Designing a minibinder against YhjD

The binding site on YhjD, a protein from Planococcaceae, posed a problem of mixed chemistry. Aliphatic and aromatic side chains were spread over helices and a loop, with charged and hydroxyl-bearing residues among them. A binder had to cover greasy surface without stranding polar groups away from water. Every structure and every change in binding described here was computed by a predictive model, and none was measured in the lab.

The target sequence, possibly one domain of the protein: MSSLMTKELILHFENMIYLPFLLTILNKDRETIDNMPFKLKRPYLQLVDQAIKCAESDLRNTRIYMKRQQYKILQGTKDKLFTEYVFYYNGYEDHRKYLHYQLRNRTEELISVYFHQVTIEENPNRKNSWGSV

The starting design, a helical minibinder of 64 residues: MFEFPEEDFEGLDEEDREILREAQDLYRWLKRRYGEPTAILIMNALGSMPEVLARIRRKRAAQQ

Co-folded model of the target and the binder:
Amino acid sequence: MSSLMTKELILHFENMIYLPFLLTILNKDRETIDNMPFKLKRPYLQLVDQAIKCAESDLRNTRIYMKRQQYKILQGTKDKLFTEYVFYYNGYEDHRKYLHYQLRNRTEELISVYFHQVTIEENPNRKNSWGSV
Amino acid sequence: MFEFPEEDFEGLDEEDREILREAQDLYRWLKRRYGEPTAILIMNALGSMPEVLARIRRKRAAQQ
Repeated sequence: MSSLMTKELILHFENMIYLPFLLTILNKDRETIDNMPFKLKRPYLQLVDQAIKCAESDLRNTRIYMKRQQYKILQGTKDKLFTEYVFYYNGYEDHRKYLHYQLRNRTEELISVYFHQVTIEENPNRKNSWGSV
Repeated sequence: MFEFPEEDFEGLDEEDREILREAQDLYRWLKRRYGEPTAILIMNALGSMPEVLARIRRKRAAQQ
């Protein structure tokens, strides 16, 4: 049977997988930079906090969507190479295996997306003050 | 992009050297952590923030 999941549906199920990983990473990185003796760390902390806020909002919206549709995701078997997830939607049960390196790579891609979004939306035409050096 | 050769430090006073060194150190950390494209994106956004711009502007006025 071919996949019955639309791209929108897949996005929400994958948000349930990736956004908790992403938030864990960003919060840890925030702590790391906050503890460094950089005078310029505060602007970085502001950007990462904006990225965290956006990801938290997306995860919250996804959880609301999943609850209203009565969709569920459960983590199945996990070994050194794979984590299995089971997607329940519209009476269907869809089993998917994710390689751990794929989970890591996709999470890193999403981190870039959130940073890209918060930097573009805040200052799309800003000049780079570093360039005169 | 934010890897500064020793020539870029030449002639700078101590405050300018500190700013450039901090930028270089942060860029290296970001590049290792998120990759170069994201690191460049973040560093460009930081260079446009009012707090950083005010510090750079003060240094340029002092050099004139």

At the start, the binder's first helix lay against target Asp29 and the loop carrying target Phe38, while its second helix met target Pro43, Phe115 and Thr119. A script chose the swaps and applied them to the running best, which was initially this design. Swaps were carried forward only when their candidate became the running best.

The first candidate, E22Q+L46G, gave a large predicted gain. Binder Glu22, in the first helix, had hydrogen-bonded to the backbone of target Lys39, whereas Gln22 rested against target Pro37 and Phe38. In the second helix, Leu46 had leaned on target Pro43, which Gly46 only grazed. The binder shifted, giving up a salt bridge from its Glu18 to target Lys39 but bringing its Ala23 onto target Phe38 and its Leu26 onto target Met36 and Tyr44. Removing bulk may have allowed a better seating, although neither swap was tested alone. This became the running best.

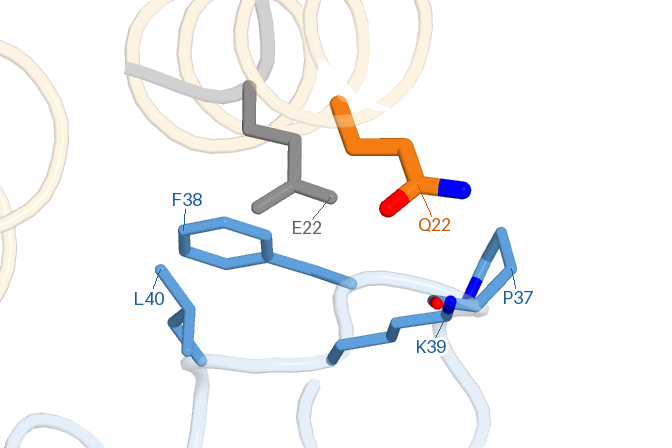
E22Q beside target Pro37, Phe38 and Lys39, with the old side chain in gray, the new one in orange and target residues in blue. These views use one predicted model apiece and draw its polar contacts as dashes; the text follows the consensus of the predictions, so the two can differ.

With T38Y+S48M, the modelled interaction got much weaker. Binder Thr38, in the second helix, had hydrogen-bonded to target Ser112 and touched target Phe115; tyrosine merely lay against the serine. Binder Ser48, in the third helix, had bonded to the backbone of target Leu40, whereas methionine met target Pro43. One or both sites probably suited a small hydroxyl side chain better than a bulky replacement.

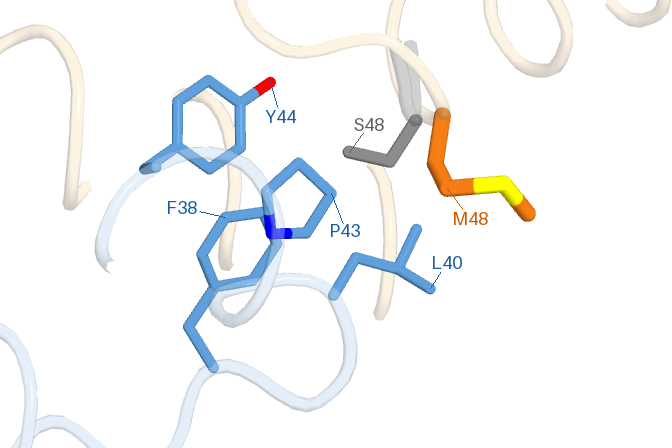
S48M with target Phe38, Leu40, Pro43 and Tyr44.

A23F+I42M+G46I was predicted to diminish binding. Binder Phe23 met target Phe38 as alanine had, and binder Met42 kept target Phe115 while trading target Tyr44 for Leu47. Binder Ile46 pressed on target Pro43, Tyr44 and Leu47, but the third helix lost contacts with target Leu40. Filling the space left by glycine may have cost the fit elsewhere.

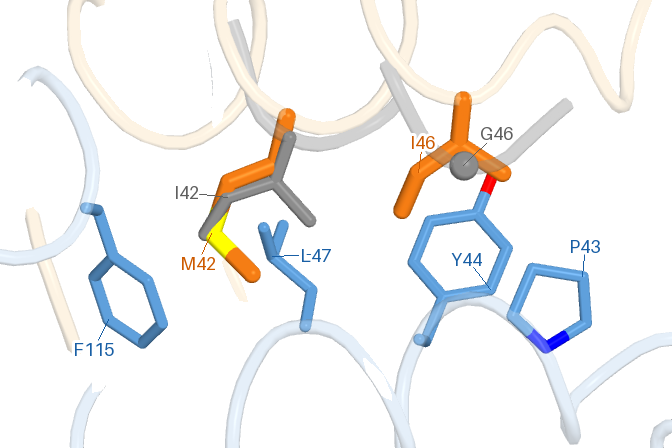
I42M and G46I among target Pro43, Tyr44, Leu47 and Phe115.

I19R+A45L brought a large predicted loss. Binder Arg19, like the isoleucine before it, only brushed target Phe38 and Leu40, but it put a charge near these greasy residues. Binder Leu45 kept alanine's contacts with target Leu47 and Thr119 and also reached target Arg126, while binder Ser48 and Val52 let go of target Leu40. Either the charge or the added bulk could have been responsible.

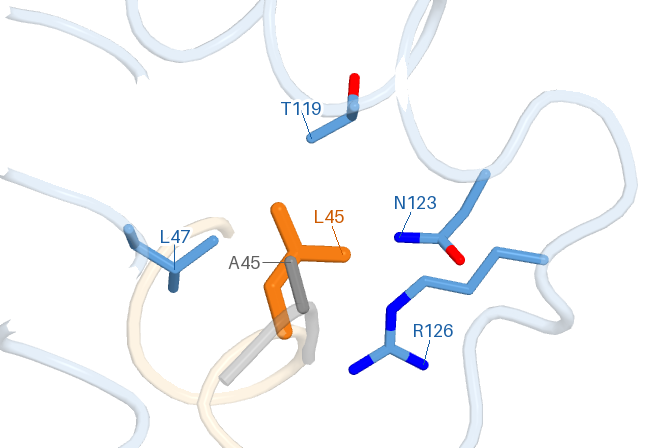
A45L near target Leu47, Thr119 and Arg126.

For Q22Y+W29V+T38Y, the predicted effect was strongly negative. The swaps removed binder Gln22 from the target loop, Trp29 from its broad seat on target Asp29, Thr32, Ile33 and Met36, and binder Thr38 from its bond to target Ser112. The new binder could not be placed reliably, so no new contacts were available to apportion the loss.

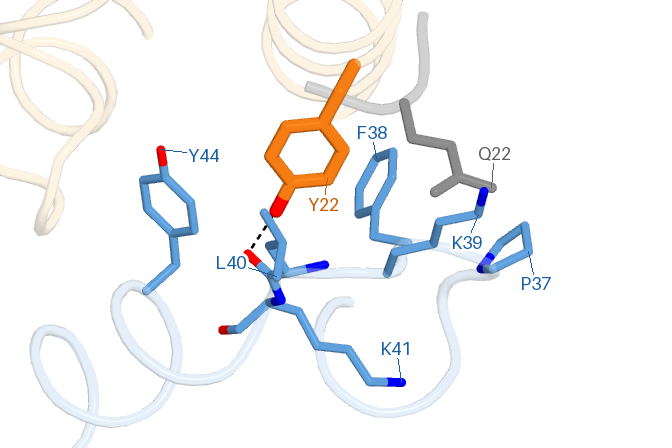
Q22Y with target Pro37, Phe38, Lys39 and Tyr44.

P50A+L53M left predicted binding essentially unchanged. Pro50 and Leu53, in the binder's third helix, had both touched Trp130 near the end of the target chain, and neither replacement found a lasting partner. Those contacts therefore seemed dispensable.

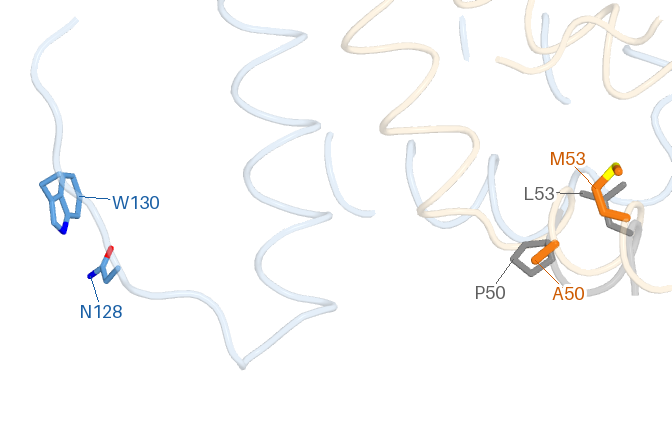
P50A and L53M with target Asn128 and Trp130.

The modelled interaction weakened with Q22M+L26I. Binder Leu26 had nestled among target Ile33, Met36, Phe38 and Tyr44, but isoleucine reached only the methionine and phenylalanine. Binder Met22 kept target Phe38 and lost target Pro37. Isoleucine branches closer to the backbone than leucine, which may have made it a poorer match for this hydrophobic cluster despite its identical mass.

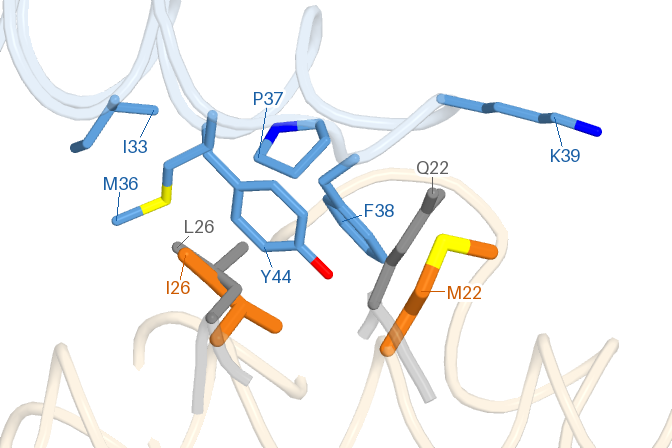
L26I and Q22M beside target Ile33, Met36, Pro37, Phe38 and Tyr44.

E15D+L26Y was predicted to be damaging. Binder position 15 had no stable contact either way, and Tyr26 kept all of leucine's partners. Around it, binder Ala23 left target Phe38, binder Ser48 lost its bond to target Leu40, and binder Met49 moved onto both target residues. The larger ring may have forced its neighbours to rearrange; having the same partners does not guarantee the same fit.

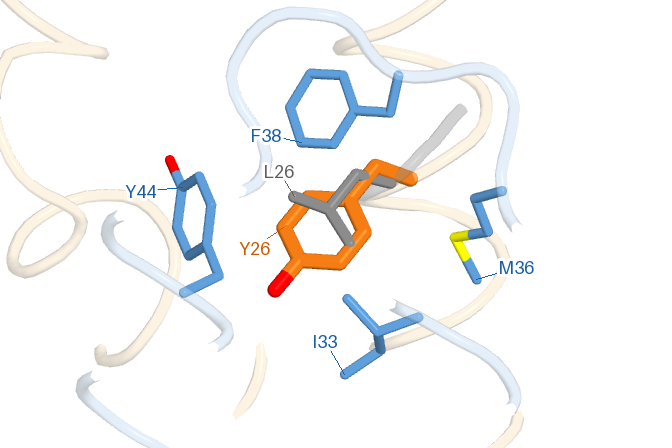
L26Y among target Ile33, Met36, Phe38 and Tyr44.

F2L+I19V was predicted to be tolerated, with no clear change. Binder position 2, in a loop, stayed out of steady contact. Binder Val19 settled on target Leu40, which isoleucine had only skimmed, while binder Ser48 and Val52 lost their hold on that residue. These changes may have offset each other, and the Ser48 bond was apparently not essential.

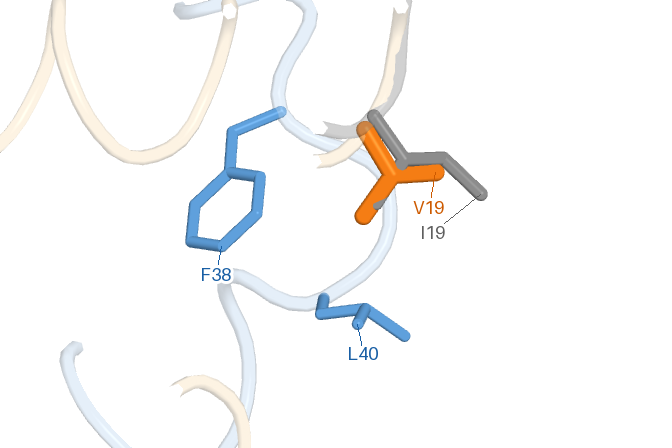
I19V next to target Phe38 and Leu40.

L26A+R33E+M49D produced a large predicted loss. No dependable binding arrangement emerged, so any explanation rested on the old contacts. Alanine removed most of binder Leu26 from its hydrophobic cluster, and Glu33 put a negative charge where binder Arg33 had formed a salt bridge with target Asp29. Binder Asp49 added another where methionine had grazed target Phe38, Tyr44 and Trp130. Each was a plausible cause.

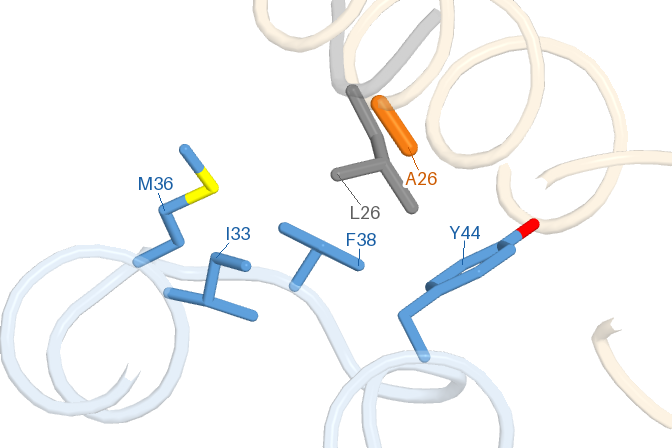
L26A with target Ile33, Met36, Phe38 and Tyr44.

The predicted effect of F2K+Y34F+P50I was negative. Tyr34, in the binder's first helix, had hydrogen-bonded to target Asp29 while its ring lay on target Ile111 and Phe115. Phenylalanine kept the hydrophobic partners but lacked the hydroxyl for the bond. Binder Lys2 found no steady partner, and Ile50 lost proline's contact with target Trp130. Since other swaps at binder positions 2 and 50 had been tolerated, the missing hydroxyl was the likeliest cause.

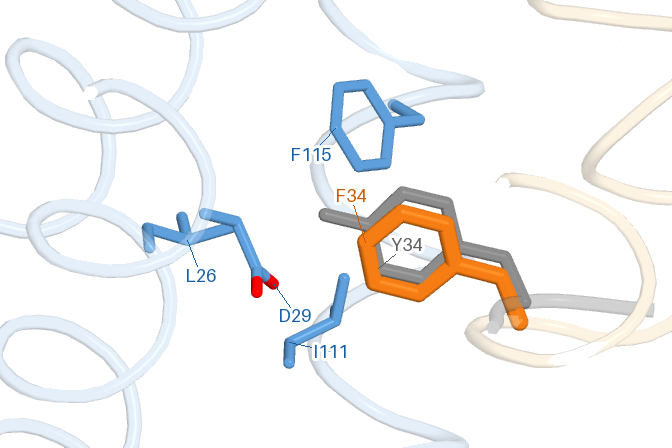
Y34F beside target Leu26, Asp29, Ile111 and Phe115.

Y34F+L41F was predicted to diminish binding sharply. Binder Phe34 touched target Asp29 but again could not hydrogen-bond to it. In the second helix, Phe41 added target Phe115 to leucine's partners, target His116 and Thr119, while binder Ala45 came off that threonine. Crowding by the new ring may have compounded the loss of the hydroxyl.

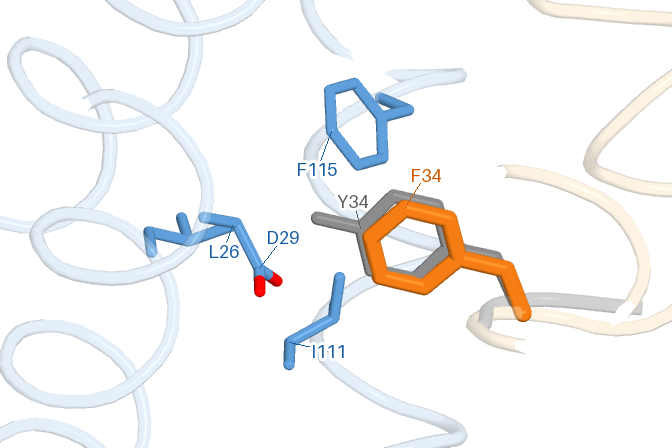
Y34F in this candidate, with target Leu26, Asp29, Ile111 and Phe115.

After I42A+G46Y+P50R, the modelled interaction was far weaker. Binder Ile42 had rested on target Tyr44 and Phe115, whereas alanine scarcely reached target Leu47. Binder Tyr46 met target Gln46, Leu47 and Glu122, and binder Arg50 sat near the like charge of target Arg126. The whole binder moved and lost contacts along the target loop. Lost packing, added bulk and repulsion could all have contributed.

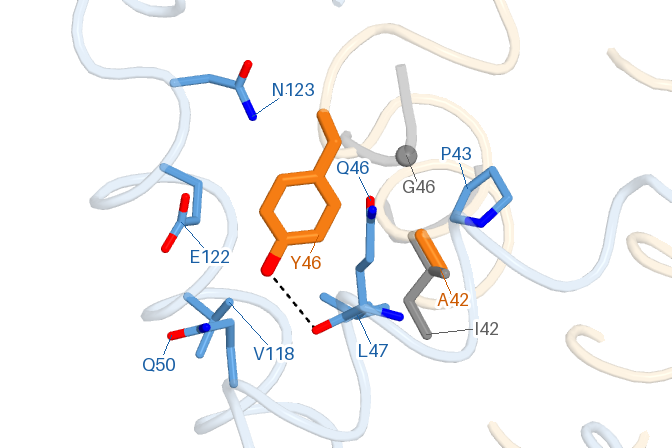
G46Y and I42A near target Gln46, Leu47 and Glu122, with the old binder laid onto the new pose.

F2P+W29L+I56L had a roughly neutral predicted effect. Of tryptophan's partners, binder Leu29 retained only target Thr32. Binder Pro2 and Met43 picked up target Trp130, and binder position 56 remained out of steady contact. Either the broad tryptophan ring mattered less than its footprint suggested, or the new contacts compensated.

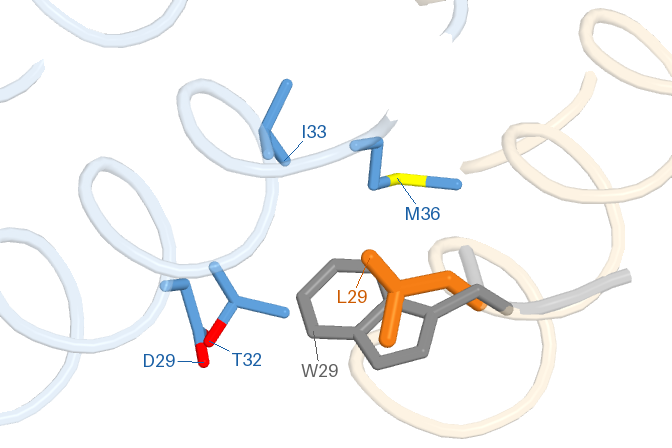
W29L against target Asp29, Thr32, Ile33 and Met36.

E15I+I19A led to a predicted loss. Binder position 15 still had no steady partner, and Ala19 gave up isoleucine's light touch on target Phe38 and Leu40. Binder Ala23 and Val52 also slipped off those loop residues, suggesting that a larger aliphatic side chain at position 19 helped support the surrounding packing.

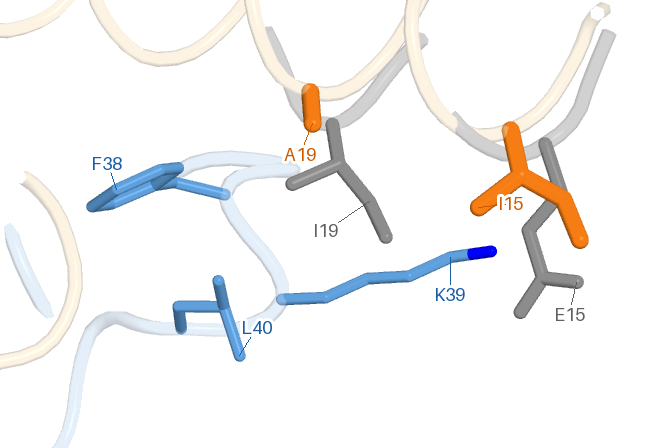
I19A and E15I with target Phe38, Lys39 and Leu40.

Y34M+N44V+L53I was predicted to be very damaging. Binder Met34 still lay on target Ile111 and Phe115 but lost tyrosine's contact and hydrogen bond with target Asp29. Binder position 44 had no lasting partner before or after, and Ile53 dropped the seemingly dispensable contact with target Trp130. This again suggested that hydrophobicity alone was insufficient at binder position 34.

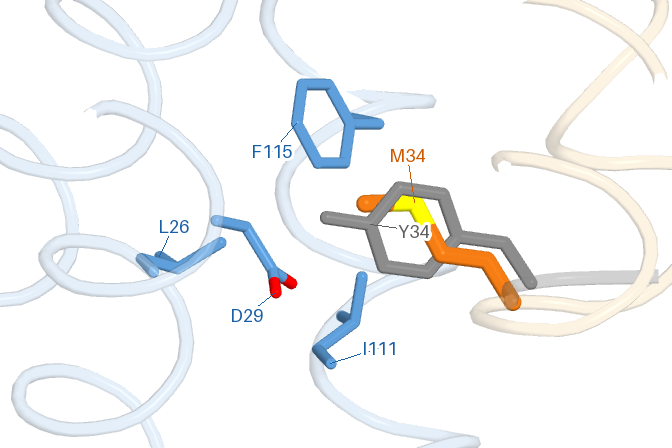
Y34M beside target Leu26, Asp29, Ile111 and Phe115.

Predicted binding held about level with F2N+N44E+M49S. Binder Asn2 made no stable contact, Glu44 reached target Trp130, and binder Ser49 lost methionine's faint contacts with the target's aromatic residues. These positions appeared peripheral enough to accept polar side chains.

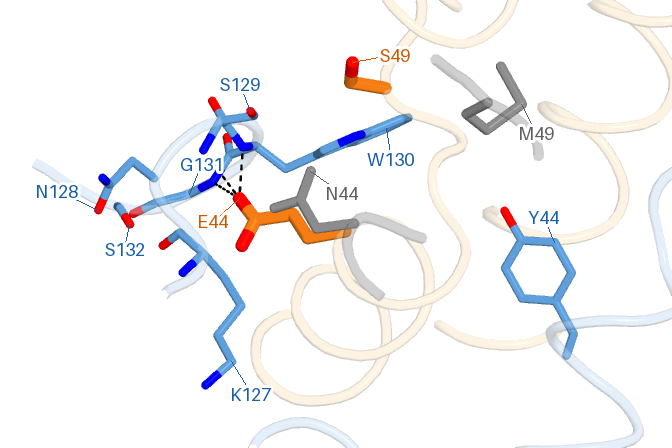
N44E and M49S with target Tyr44, Ser129 and Trp130.

I19L+I42L+V52I was predicted to boost binding. Binder Leu19 lay against target Lys39 and Leu40, where isoleucine had hardly reached the loop, and binder Ile52 kept valine's contact with target Leu40. Binder Leu42 held target Phe115 and exchanged target Tyr44 for Leu47, as methionine had in a losing candidate, so that exchange alone did not explain the gain. Binder Met43 and Ser48 gained backbone hydrogen bonds with target Tyr44, and the serine met target Phe38 while losing its bond to target Leu40. Small changes of shape may together have improved the seating. All three swaps passed into the new running best.

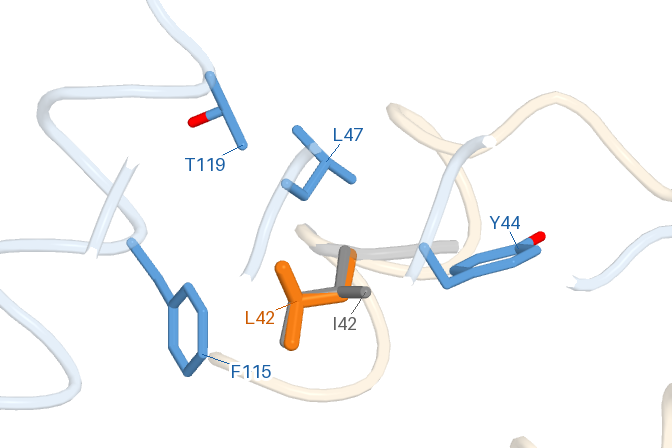
I42L among target Tyr44, Leu47, Phe115 and Thr119.

Q22I+W29N+A45N resulted in a large predicted loss. In the running best, binder Gln22 had lain on target Phe38 and hydrogen-bonded to the backbone of target Lys39; isoleucine only grazed the ring. Binder Asn29 kept just target Met36, and binder Asn45 lost alanine's contact with target Leu47. The binder shifted, taking its Leu19 and Ala23 off the loop. Removing a bonded amide while placing new amides against greasy surface was probably a poor match.

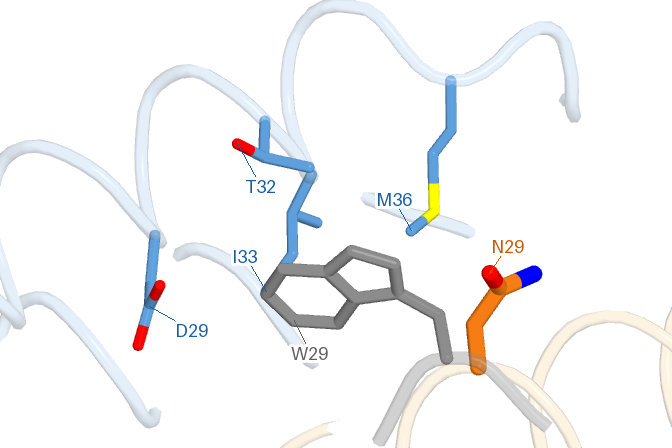
W29N with target Asp29, Thr32, Ile33 and Met36.

The best design overall carried I19L+E22Q+I42L+L46G+V52I, with a confidently modelled interface and a large predicted gain over the start.

Its sequence: MFEFPEEDFEGLDEEDRELLRQAQDLYRWLKRRYGEPTAILLMNAGGSMPEILARIRRKRAAQQ

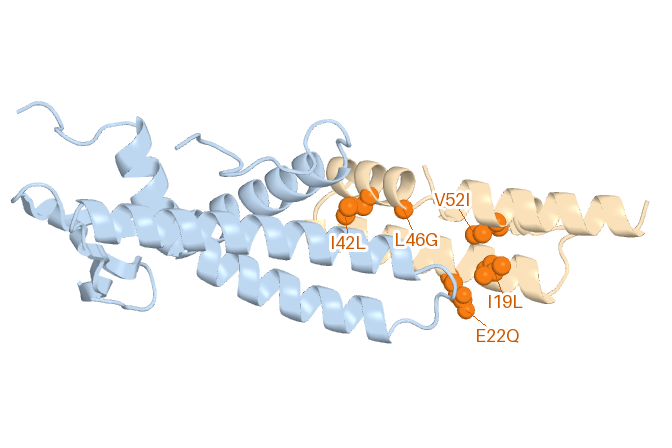
The whole final complex, with the target in pale blue, the binder in pale orange and side chains that differ from the start as orange spheres.

Because swaps always came in groups, the preferences at single positions remained inferences. Around the target loop from Met36 to Leu40, the predictions favored well-shaped aliphatic residues on the binder: Leu19, Ala23, Leu26 and Ile52, with Gln22 supplying a hydrogen bond to the target backbone. At target Asp29, they favored binder Arg33 for its opposite charge and especially Tyr34, whose hydroxyl met the carboxylate while its ring covered target Ile111 and Phe115. Binder position 29 accepted tryptophan or leucine.

Along the target helices, the predictions favored leucine at binder positions 41 and 42, very small residues at 45 and 46, and the short hydroxyl side chains of Thr38 and Ser48 as partners for target Ser112 and Tyr44. Contacts with target Trp130 seemed to matter little. The predictions disfavored candidates that added bulk at the small positions, stripped the hydroxyl from binder Tyr34, cut interface aliphatic residues down to alanine or brought like charges together. Overall, they favored close fit and well-placed polar partners over sheer side-chain size.